Researcher: A methionine on the helical face of this bacterial HD domain protein meets three aromatic side chains from a 66-residue minibinder.

The target sequence: MLNKKTEERIKKEAYKFIHKGGRNGWDDVHTLCAAKWMKKLIAKEGGDQRILIPAIYFHDTGYPNLGKRYSYNQVMKAKLNHARIAGKNVRKVLPKLGFCKEEINRISYLVENHDKHNNIKEKDRQLVFEADGLAQIDWRQVKPTFSKEDTIRFLKEYYKERKKYMKTKTGKKYLKELMRATKIYLKNWK

The starting binder: QFKEFTKKELKKVLKKIKKVFKEDGQKFNFKLKDFSGSAFGVFNKEQSVTGLSQKALEKIYEILVS

Folding the sequences together gives this model.
Amino acid sequence: MLNKKTEERIKKEAYKFIHKGGRNGWDDVHTLCAAKWMKKLIAKEGGDQRILIPAIYFHDTGYPNLGKRYSYNQVMKAKLNHARIAGKNVRKVLPKLGFCKEEINRISYLVENHDKHNNIKEKDRQLVFEADGLAQIDWRQVKPTFSKEDTIRFLKEYYKERKKYMKTKTGKKYLKELMRATKIYLKNWK
Amino acid sequence: QFKEFTKKELKKVLKKIKKVFKEDGQKFNFKLKDFSGSAFGVFNKEQSVTGLSQKALEKIYEILVS
């Protein structure tokens, strides 16, 4: 069990690494959205909050500040190292918050592998993948930062990929609901 | 803003990426139909592969931005 005071300290420490305004404002809000989805998934599917909540708060802490204006080549380049850097951030910070070596190793492992979803065989990694994925299309909480045309392309690729690897009953349910909402969002996009 | 490949370009790019997988000792288990054609989408799918080395991912990045 993870108490509220400890969660707030984890959030505060993770946000020291997250650049305000990064990726045209995406970096400010995505992690909060992903944490909300992680809590919903744990409530229905189980899982250790003391491992999974720090993992989701830290998963994107390895991105550099890409600012408001960036190319997709810059994003691809940043993605090359971001998970490894995020794992280092976990190892640097969590000892000070009272986490033991075994917990820190587990959380860092989840963070370092959070983008490697092409054959997940363990629950913790699956929940990190599902929370992150649901957050990416929860556009009521985090508005798209791409052009309309690029958002349509993203969604087409996203659905093919996420439908294939979404495994939990809860994740599948919310993927379906959020995909309906994204279609409505696109219809109303001016 | 997304760099898009034509189907012909995508085939050529994937052939180069398949060679990178082979050199890295990894199986390339994707088919052309698994990709919608954006460079960003191709990169994200390849990054998702457990076991692919960082050096291989760097080579894939260079192929996609060339």
């Amino acid at each position: 069990m993870l108490n509220k005071k400890t969660e707030e300290r984890i959030k505060k420490e993770a946000y020291k690494f997250i650049h305000k305004g990064g990726r045209n404002g995406w970096d400010d809000v995505h992690t909060l959205c992903a944490a909300k989805w992680m809590k919903k998934l744990i409530a229905k599917e189980g899982g250790d909050q003391r491992i999974l909540i720090p993992a989701i708060y830290f998963h994107d802490t390895g991105y550099p500040n890409l600012g408001k204006r960036y190319s997709y080549n810059q994003v691809m380049k940043a993605k090359l190292n971001h998970a490894r850097i995020a794992g280092k951030n976990v190892r640097k910070v969590l000892p000070k918050l009272g986490f033991c070596k075994e917990e820190i190793n587990r959380i860092s492992y989840l963070v370092e592998n959070h983008d490697k979803h092409n054959n997940i065989k363990e629950k913790d990694r699956q929940l990190v993948f599902e929370a992150d994925g649901l957050a990416q299309i929860d556009w009521r909480q985090v508005k798209p930062t791409f052009s309309k045309e690029d958002t349509i392309r993203f969604l087409k690729e996203y659905y093919k990929e996420r439908k294939k690897y979404m495994k939990t009953k809860t994740g599948k349910k919310y993927l379906k609901e959020l995909m309906r909402a994204t279609k409505i969002y696109l219809k109303n996009w001016k | 803003q997304f760099k898009e490949f034509t189907k012909k370009e995508l085939k050529k790019v994937l052939k180069k990426i398949k060679k990178v997988f082979k050199e890295d000792g990894q199986k390339f288990n994707f088919k052309l139909k698994d990709f919608s054609g954006s460079a960003f989408g191709v990169f994200n799918k390849e990054q998702s592969v457990t076991g692919l080395s960082q050096k291989a991912l760097e080579k894939i990045y260079e192929i996609l931005v060339s």

Modeller: That is the target's Met76, contacted by the binder's Phe40, Phe43 and Tyr61. Residues numbered above 66 here belong to the target, the rest to the binder. All structures are computed, and the binding outcomes are judged from them, not measured.

Researcher: Would E4I/Q47Y be expected to hurt the binder's grip?

Modeller: Yes, severely, and no reliable pose emerges. Glu4 originally forms a salt bridge with the target's Arg153, while Gln47 lies against Lys79 and hydrogen-bonds to its backbone. Either mutation could be responsible.

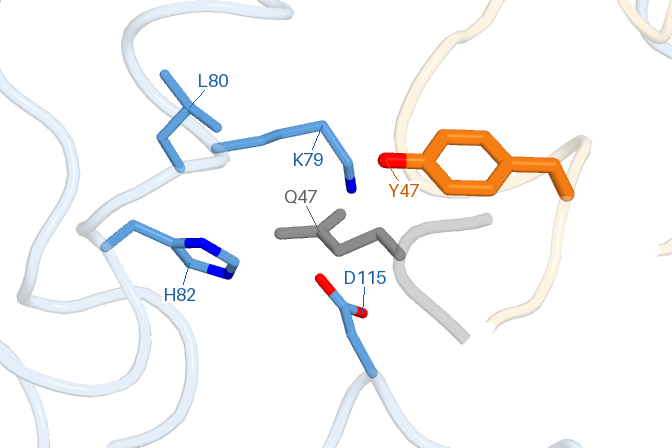
Q47Y drawn on the starting pose near Lys79 and Asp115, with old side chains gray, new ones orange and target residues blue. Throughout, dashed lines are the polar contacts of just the one model drawn; the text follows the consensus of the predictions, so the two can differ.

Researcher: Does Q47Y alone reduce predicted affinity?

Modeller: Yes, sharply. Replacing this second-helix glutamine is enough to unsettle the starting design, though with no trustworthy pose the cause is unclear.

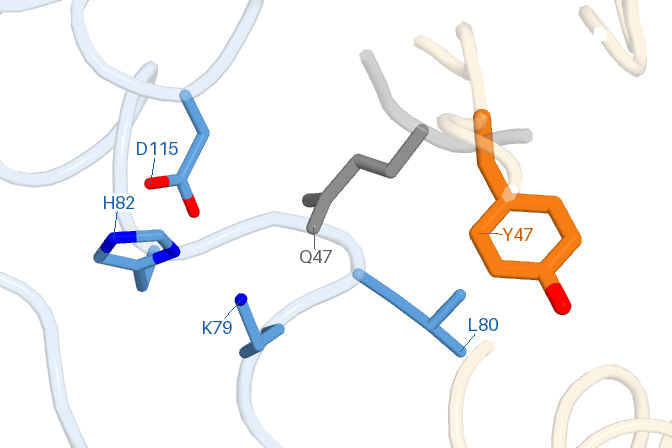
Q47Y with the target's Lys79, Leu80, His82 and Asp115.

Researcher: Does the model favour or disfavour D34W/F40Q?

Modeller: It strongly disfavours the mutant and cannot place it confidently. Asp34 only grazes Lys160, whereas Phe40 covers Val75 and Met76. A polar amide may suit that greasy patch poorly, but the tryptophan could also contribute.

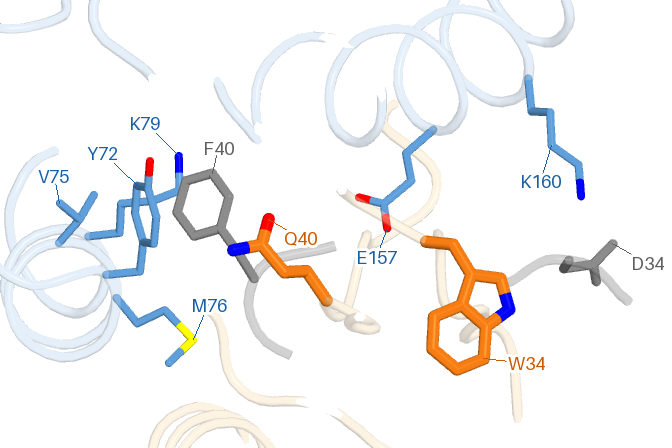
D34W/F40Q drawn on the starting pose near Val75, Met76 and Lys160.

Researcher: What binding outcome is expected for S38I/Q54N?

Modeller: Likely much impaired, with the pose uncertain. Ser38 hydrogen-bonds to Glu157, and Gln54 to Asn81 and the Leu80 backbone. Isoleucine lacks the hydroxyl, and asparagine may fall short.

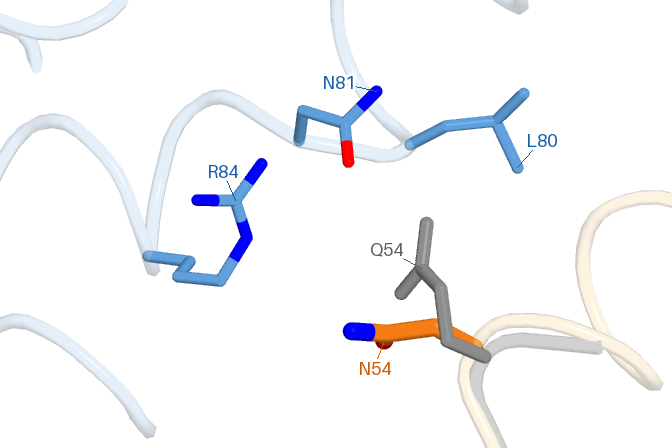
Q54N drawn on the starting pose near Leu80 and Asn81.

Researcher: How does predicted affinity change with L57M/Y61W?

Modeller: It falls. Met57, like the leucine, only brushes the target. Trp61 keeps Met76 and Lys77 but loses the tyrosine's contact with Leu80, so the larger ring may fit less well. The starting design remains the current lead.

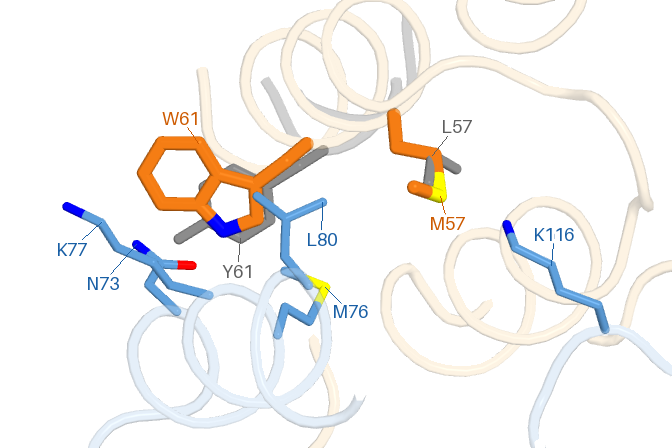
L57M/Y61W with Met76, Lys77, Leu80 and Lys116.

Researcher: Would Q47Y/G51D weaken binding in the model?

Modeller: No, it would improve it, and this becomes the current lead. Tyr47 keeps the Lys79 contacts, adds packing on Asp115 and Lys116, and hydrogen-bonds through its backbone to Lys116. Asp51 brushes Asn118 and Asn119, where glycine made no steady contact. Since Q47Y alone fares badly, the aspartate makes the difference, perhaps by steadying the binder's loop.

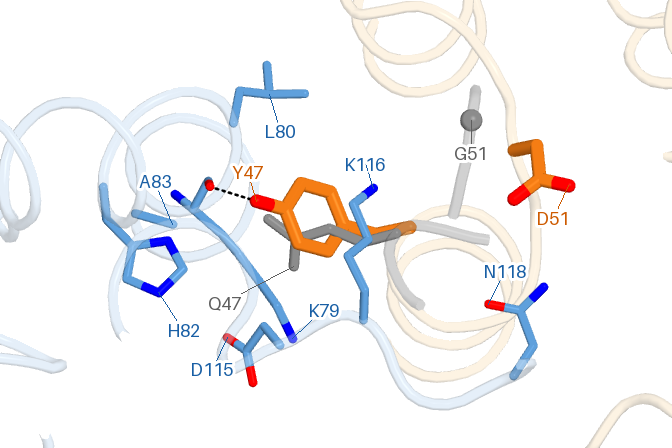
Q47Y/G51D with Lys79, Asp115, Lys116 and Asn118.

Researcher: Does E4I lower predicted affinity?

Modeller: No, it raises it, and joins the current lead. Ile4 gives up the salt bridge but still rests on Arg153. Arginine's hydrocarbon stem can suit a nonpolar neighbour, and exposed salt bridges often contribute little.

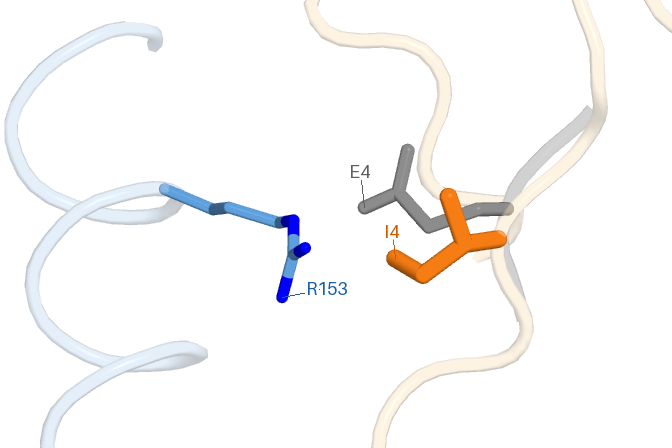
E4I beside the target's Arg153.

Researcher: Is F43M predicted to favour binding or disfavour it?

Modeller: To disfavour it. Phe43 spans Met76, Lys79 and Leu80. Methionine misses Leu80, and the binder's Glu58 loses it too. A broad, rigid ring seems to cover this surface better than a flexible chain.

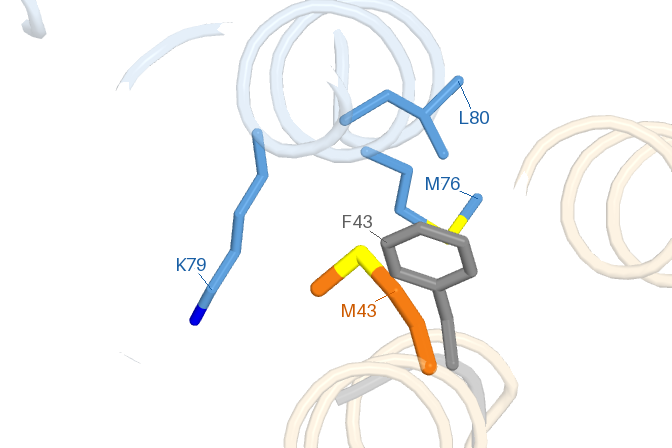
F43M with Met76, Lys79 and Leu80.

Researcher: What is the expected outcome of K3L?

Modeller: Likely far weaker binding. In the current lead, Lys3 lies against the target's Tyr72. Leucine makes no steady contact, and neighbouring Phe2 loses its backbone hydrogen bond to Asp150. The long lysine may help position the binder's N-terminus.

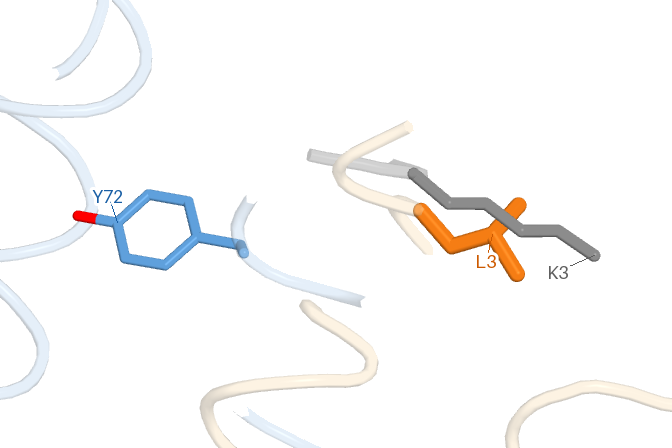
K3L beside the target's Tyr72.

Researcher: What happens to predicted affinity with Y47K?

Modeller: It drops steeply, and no dependable pose remains. Tyr47 links Lys79, Leu80 and His82 to the loop at Asp115. Lysine lacks that flat packing surface and might be repelled by Lys79 and Lys116.

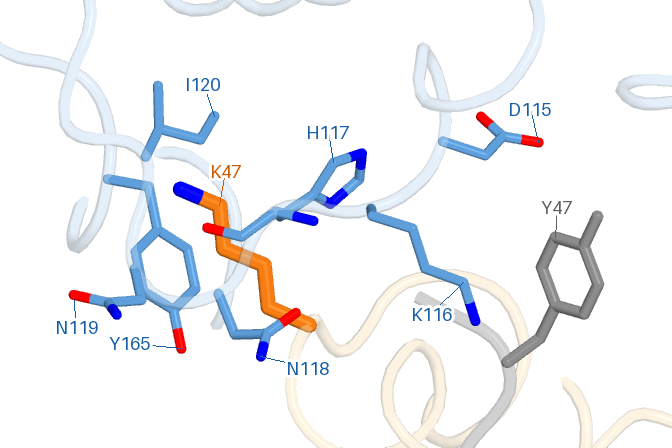
Y47K drawn on the current lead's pose near Asp115, Lys116 and His117.

Researcher: Would K33N/F40L loosen the modelled grip?

Modeller: No, binding should hold steady, and the current lead stays. Asn33 keeps the hydrogen bond to Lys160, which uses the binder's backbone. Leu40 lets go of Val75 and Phe146 but retains Tyr72 and Met76, apparently enough nonpolar cover.

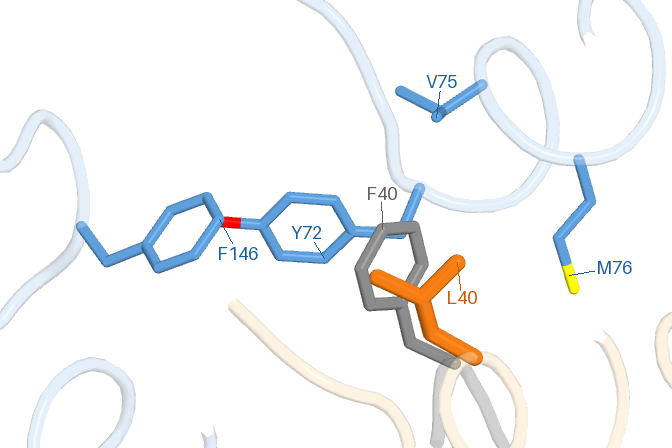
F40L with Tyr72, Val75, Met76 and Phe146.

Researcher: Does L57F/V65A reduce computed affinity?

Modeller: Yes, it does. Phe57 stays at the fringe, and Ala65 keeps the valine's contact with Asn73, adding a backbone hydrogen bond. However, Tyr47 and Glu58 both lose Leu80, which may outweigh that gain.

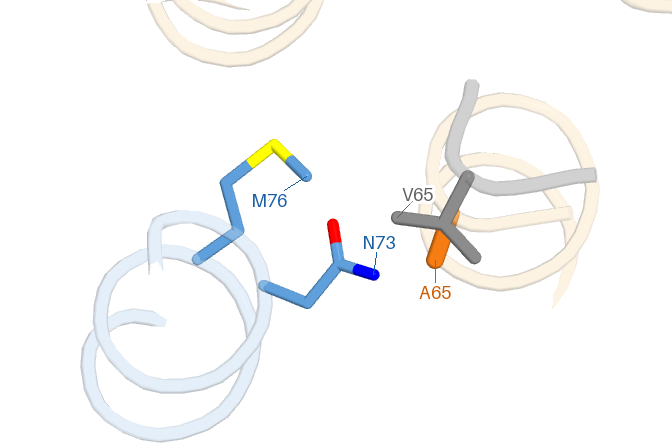
V65A with Asn73 and Met76.

Researcher: Do the predictions favour F2D or disfavour it?

Modeller: Neither, it seems, so it is not kept. Phe2 touches Tyr72, Phe146 and Asp150. Aspartate retains only the Tyr72 packing, drops the backbone hydrogen bond and puts like charge near Asp150. The contacts don't explain this tolerance.

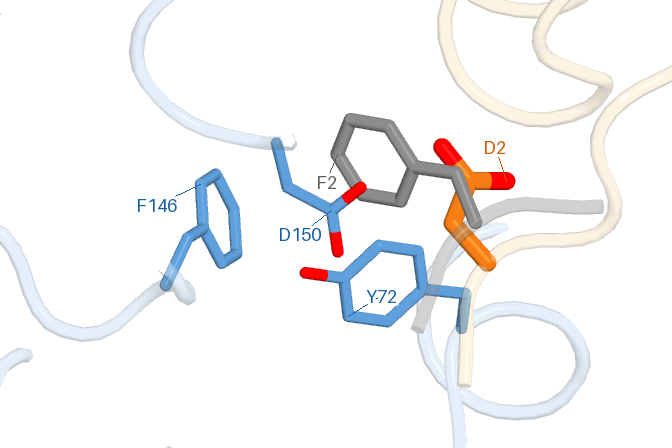
F2D with Tyr72, Phe146 and Asp150.

Researcher: How is G37L/E46M expected to compare with the current lead?

Modeller: Likely improved, and both mutations are carried forward. Neither position touches the target steadily, before or after. Yet Tyr47 gains packing on Lys116, and Ser48 a backbone hydrogen bond with Asn118. Any effect is presumably indirect, and those same gains accompany K33N/F40L without a net benefit.

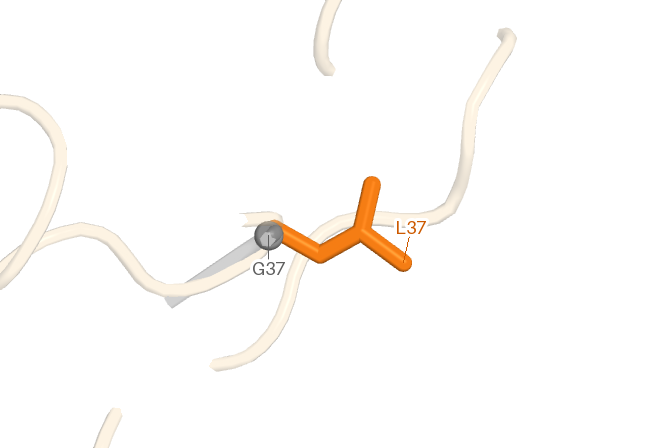
G37L, with no target residue close enough to draw.

Researcher: Where does predicted affinity go with F2Q/K33Y?

Modeller: It holds steady, leaving the current lead unchanged. Gln2 gives up Phe146 and Arg153 but keeps Tyr72 and hydrogen-bonds to Asp150. Tyr33 preserves the backbone bond to Lys160. Both loop positions look permissive.

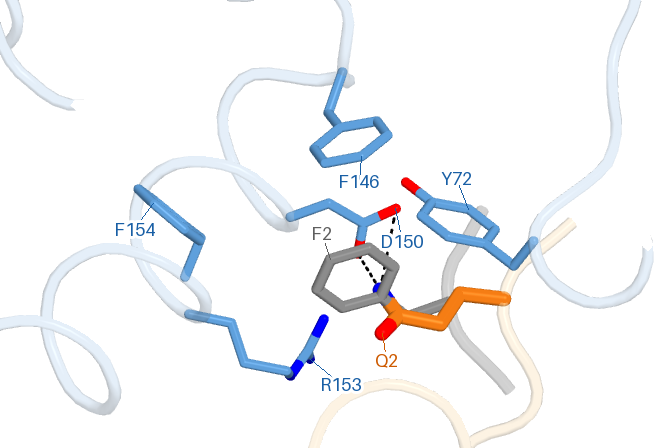
F2Q with Tyr72, Phe146, Asp150 and Arg153.

Researcher: Would V49Q/Y61Q hurt predicted binding?

Modeller: Yes, it would weaken it. Gln49 keeps Tyr165 and reaches Glu161, but the binder's Lys45 loses its salt bridge to that glutamate. Gln61 lacks the tyrosine's contact with Lys77. Either loss could matter.

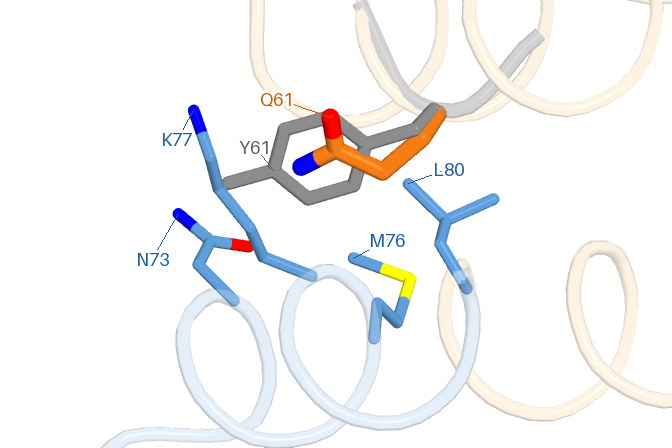
Y61Q with Met76, Lys77 and Leu80.

Researcher: Does F43S/Y47W cost any predicted affinity?

Modeller: Yes, a great deal. Ser43 touches only Met76, abandoning Lys79 and Leu80. Trp47 stops packing on Asp115 and Lys116, and its hydrogen bond moves from the backbone of Lys79 to that of Met76. Both mutations plausibly disturb the central packing.

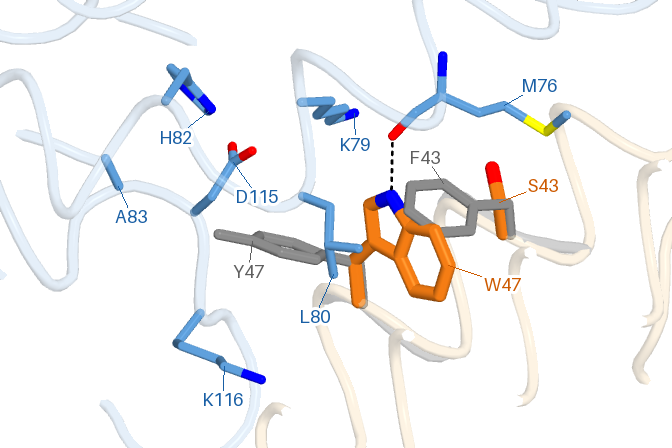
F43S/Y47W with Met76, Lys79, Leu80, Asp115 and Lys116.

Researcher: Does the model favour or disfavour F40S/V65T?

Modeller: It disfavours it. Thr65 touches Asn73 as valine does, while Ser40 keeps only Tyr72, losing Val75, Met76 and Phe146. Lost nonpolar cover is the likelier cause, though neither mutation is seen alone.

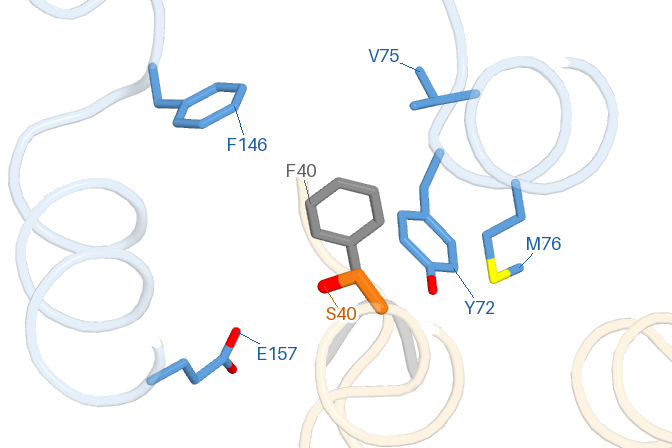
F40S with Tyr72, Val75, Met76 and Phe146.

Researcher: Which design comes out best overall?

Modeller: The one carrying E4I/G37L/E46M/Q47Y/G51D, predicted to bind far better than the start, with a confidently modelled interface.

Its sequence: QFKIFTKKELKKVLKKIKKVFKEDGQKFNFKLKDFSLSAFGVFNKMYSVTDLSQKALEKIYEILVS

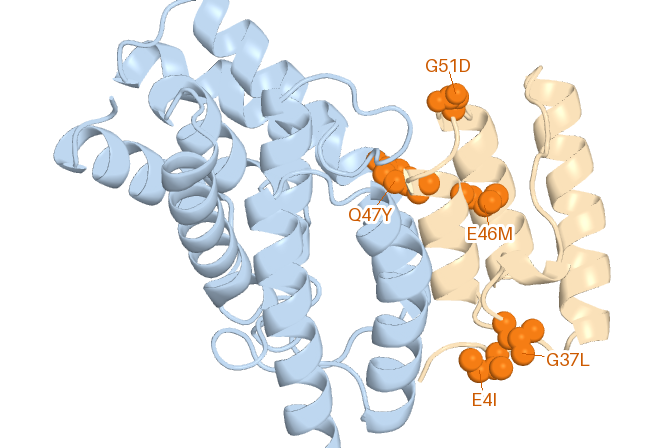
The final complex, with the target pale blue, the binder pale orange and side chains that differ from the start as orange spheres.

Researcher: What does this target want from a binder?

Modeller: The predictions favour broad nonpolar cover over its Met76 and Leu80 surface: phenylalanine at binder position 43, probably tyrosine at 61, and phenylalanine or leucine at 40. They favour Tyr47 bridging Lys79 to the Asp115 loop, provided Asp51 comes with it. That aspartate hydrogen-bonds to Asn118 in the final model, while Ser48 bonds to the same loop's backbone and Gln54 to Asn81.

Near the N-terminus, they favour Lys3 against Tyr72 and isoleucine over glutamate against Arg153. Leu37 and Met46 help as a pair without steady contact, and positions 2 and 33 accept varied side chains. The changes to avoid are methionine at 43, leucine at 3, lysine at 47 and Tyr47 without Asp51. Polar replacements at 40, 43 or 61 also look unfavourable, though that evidence comes from double mutants.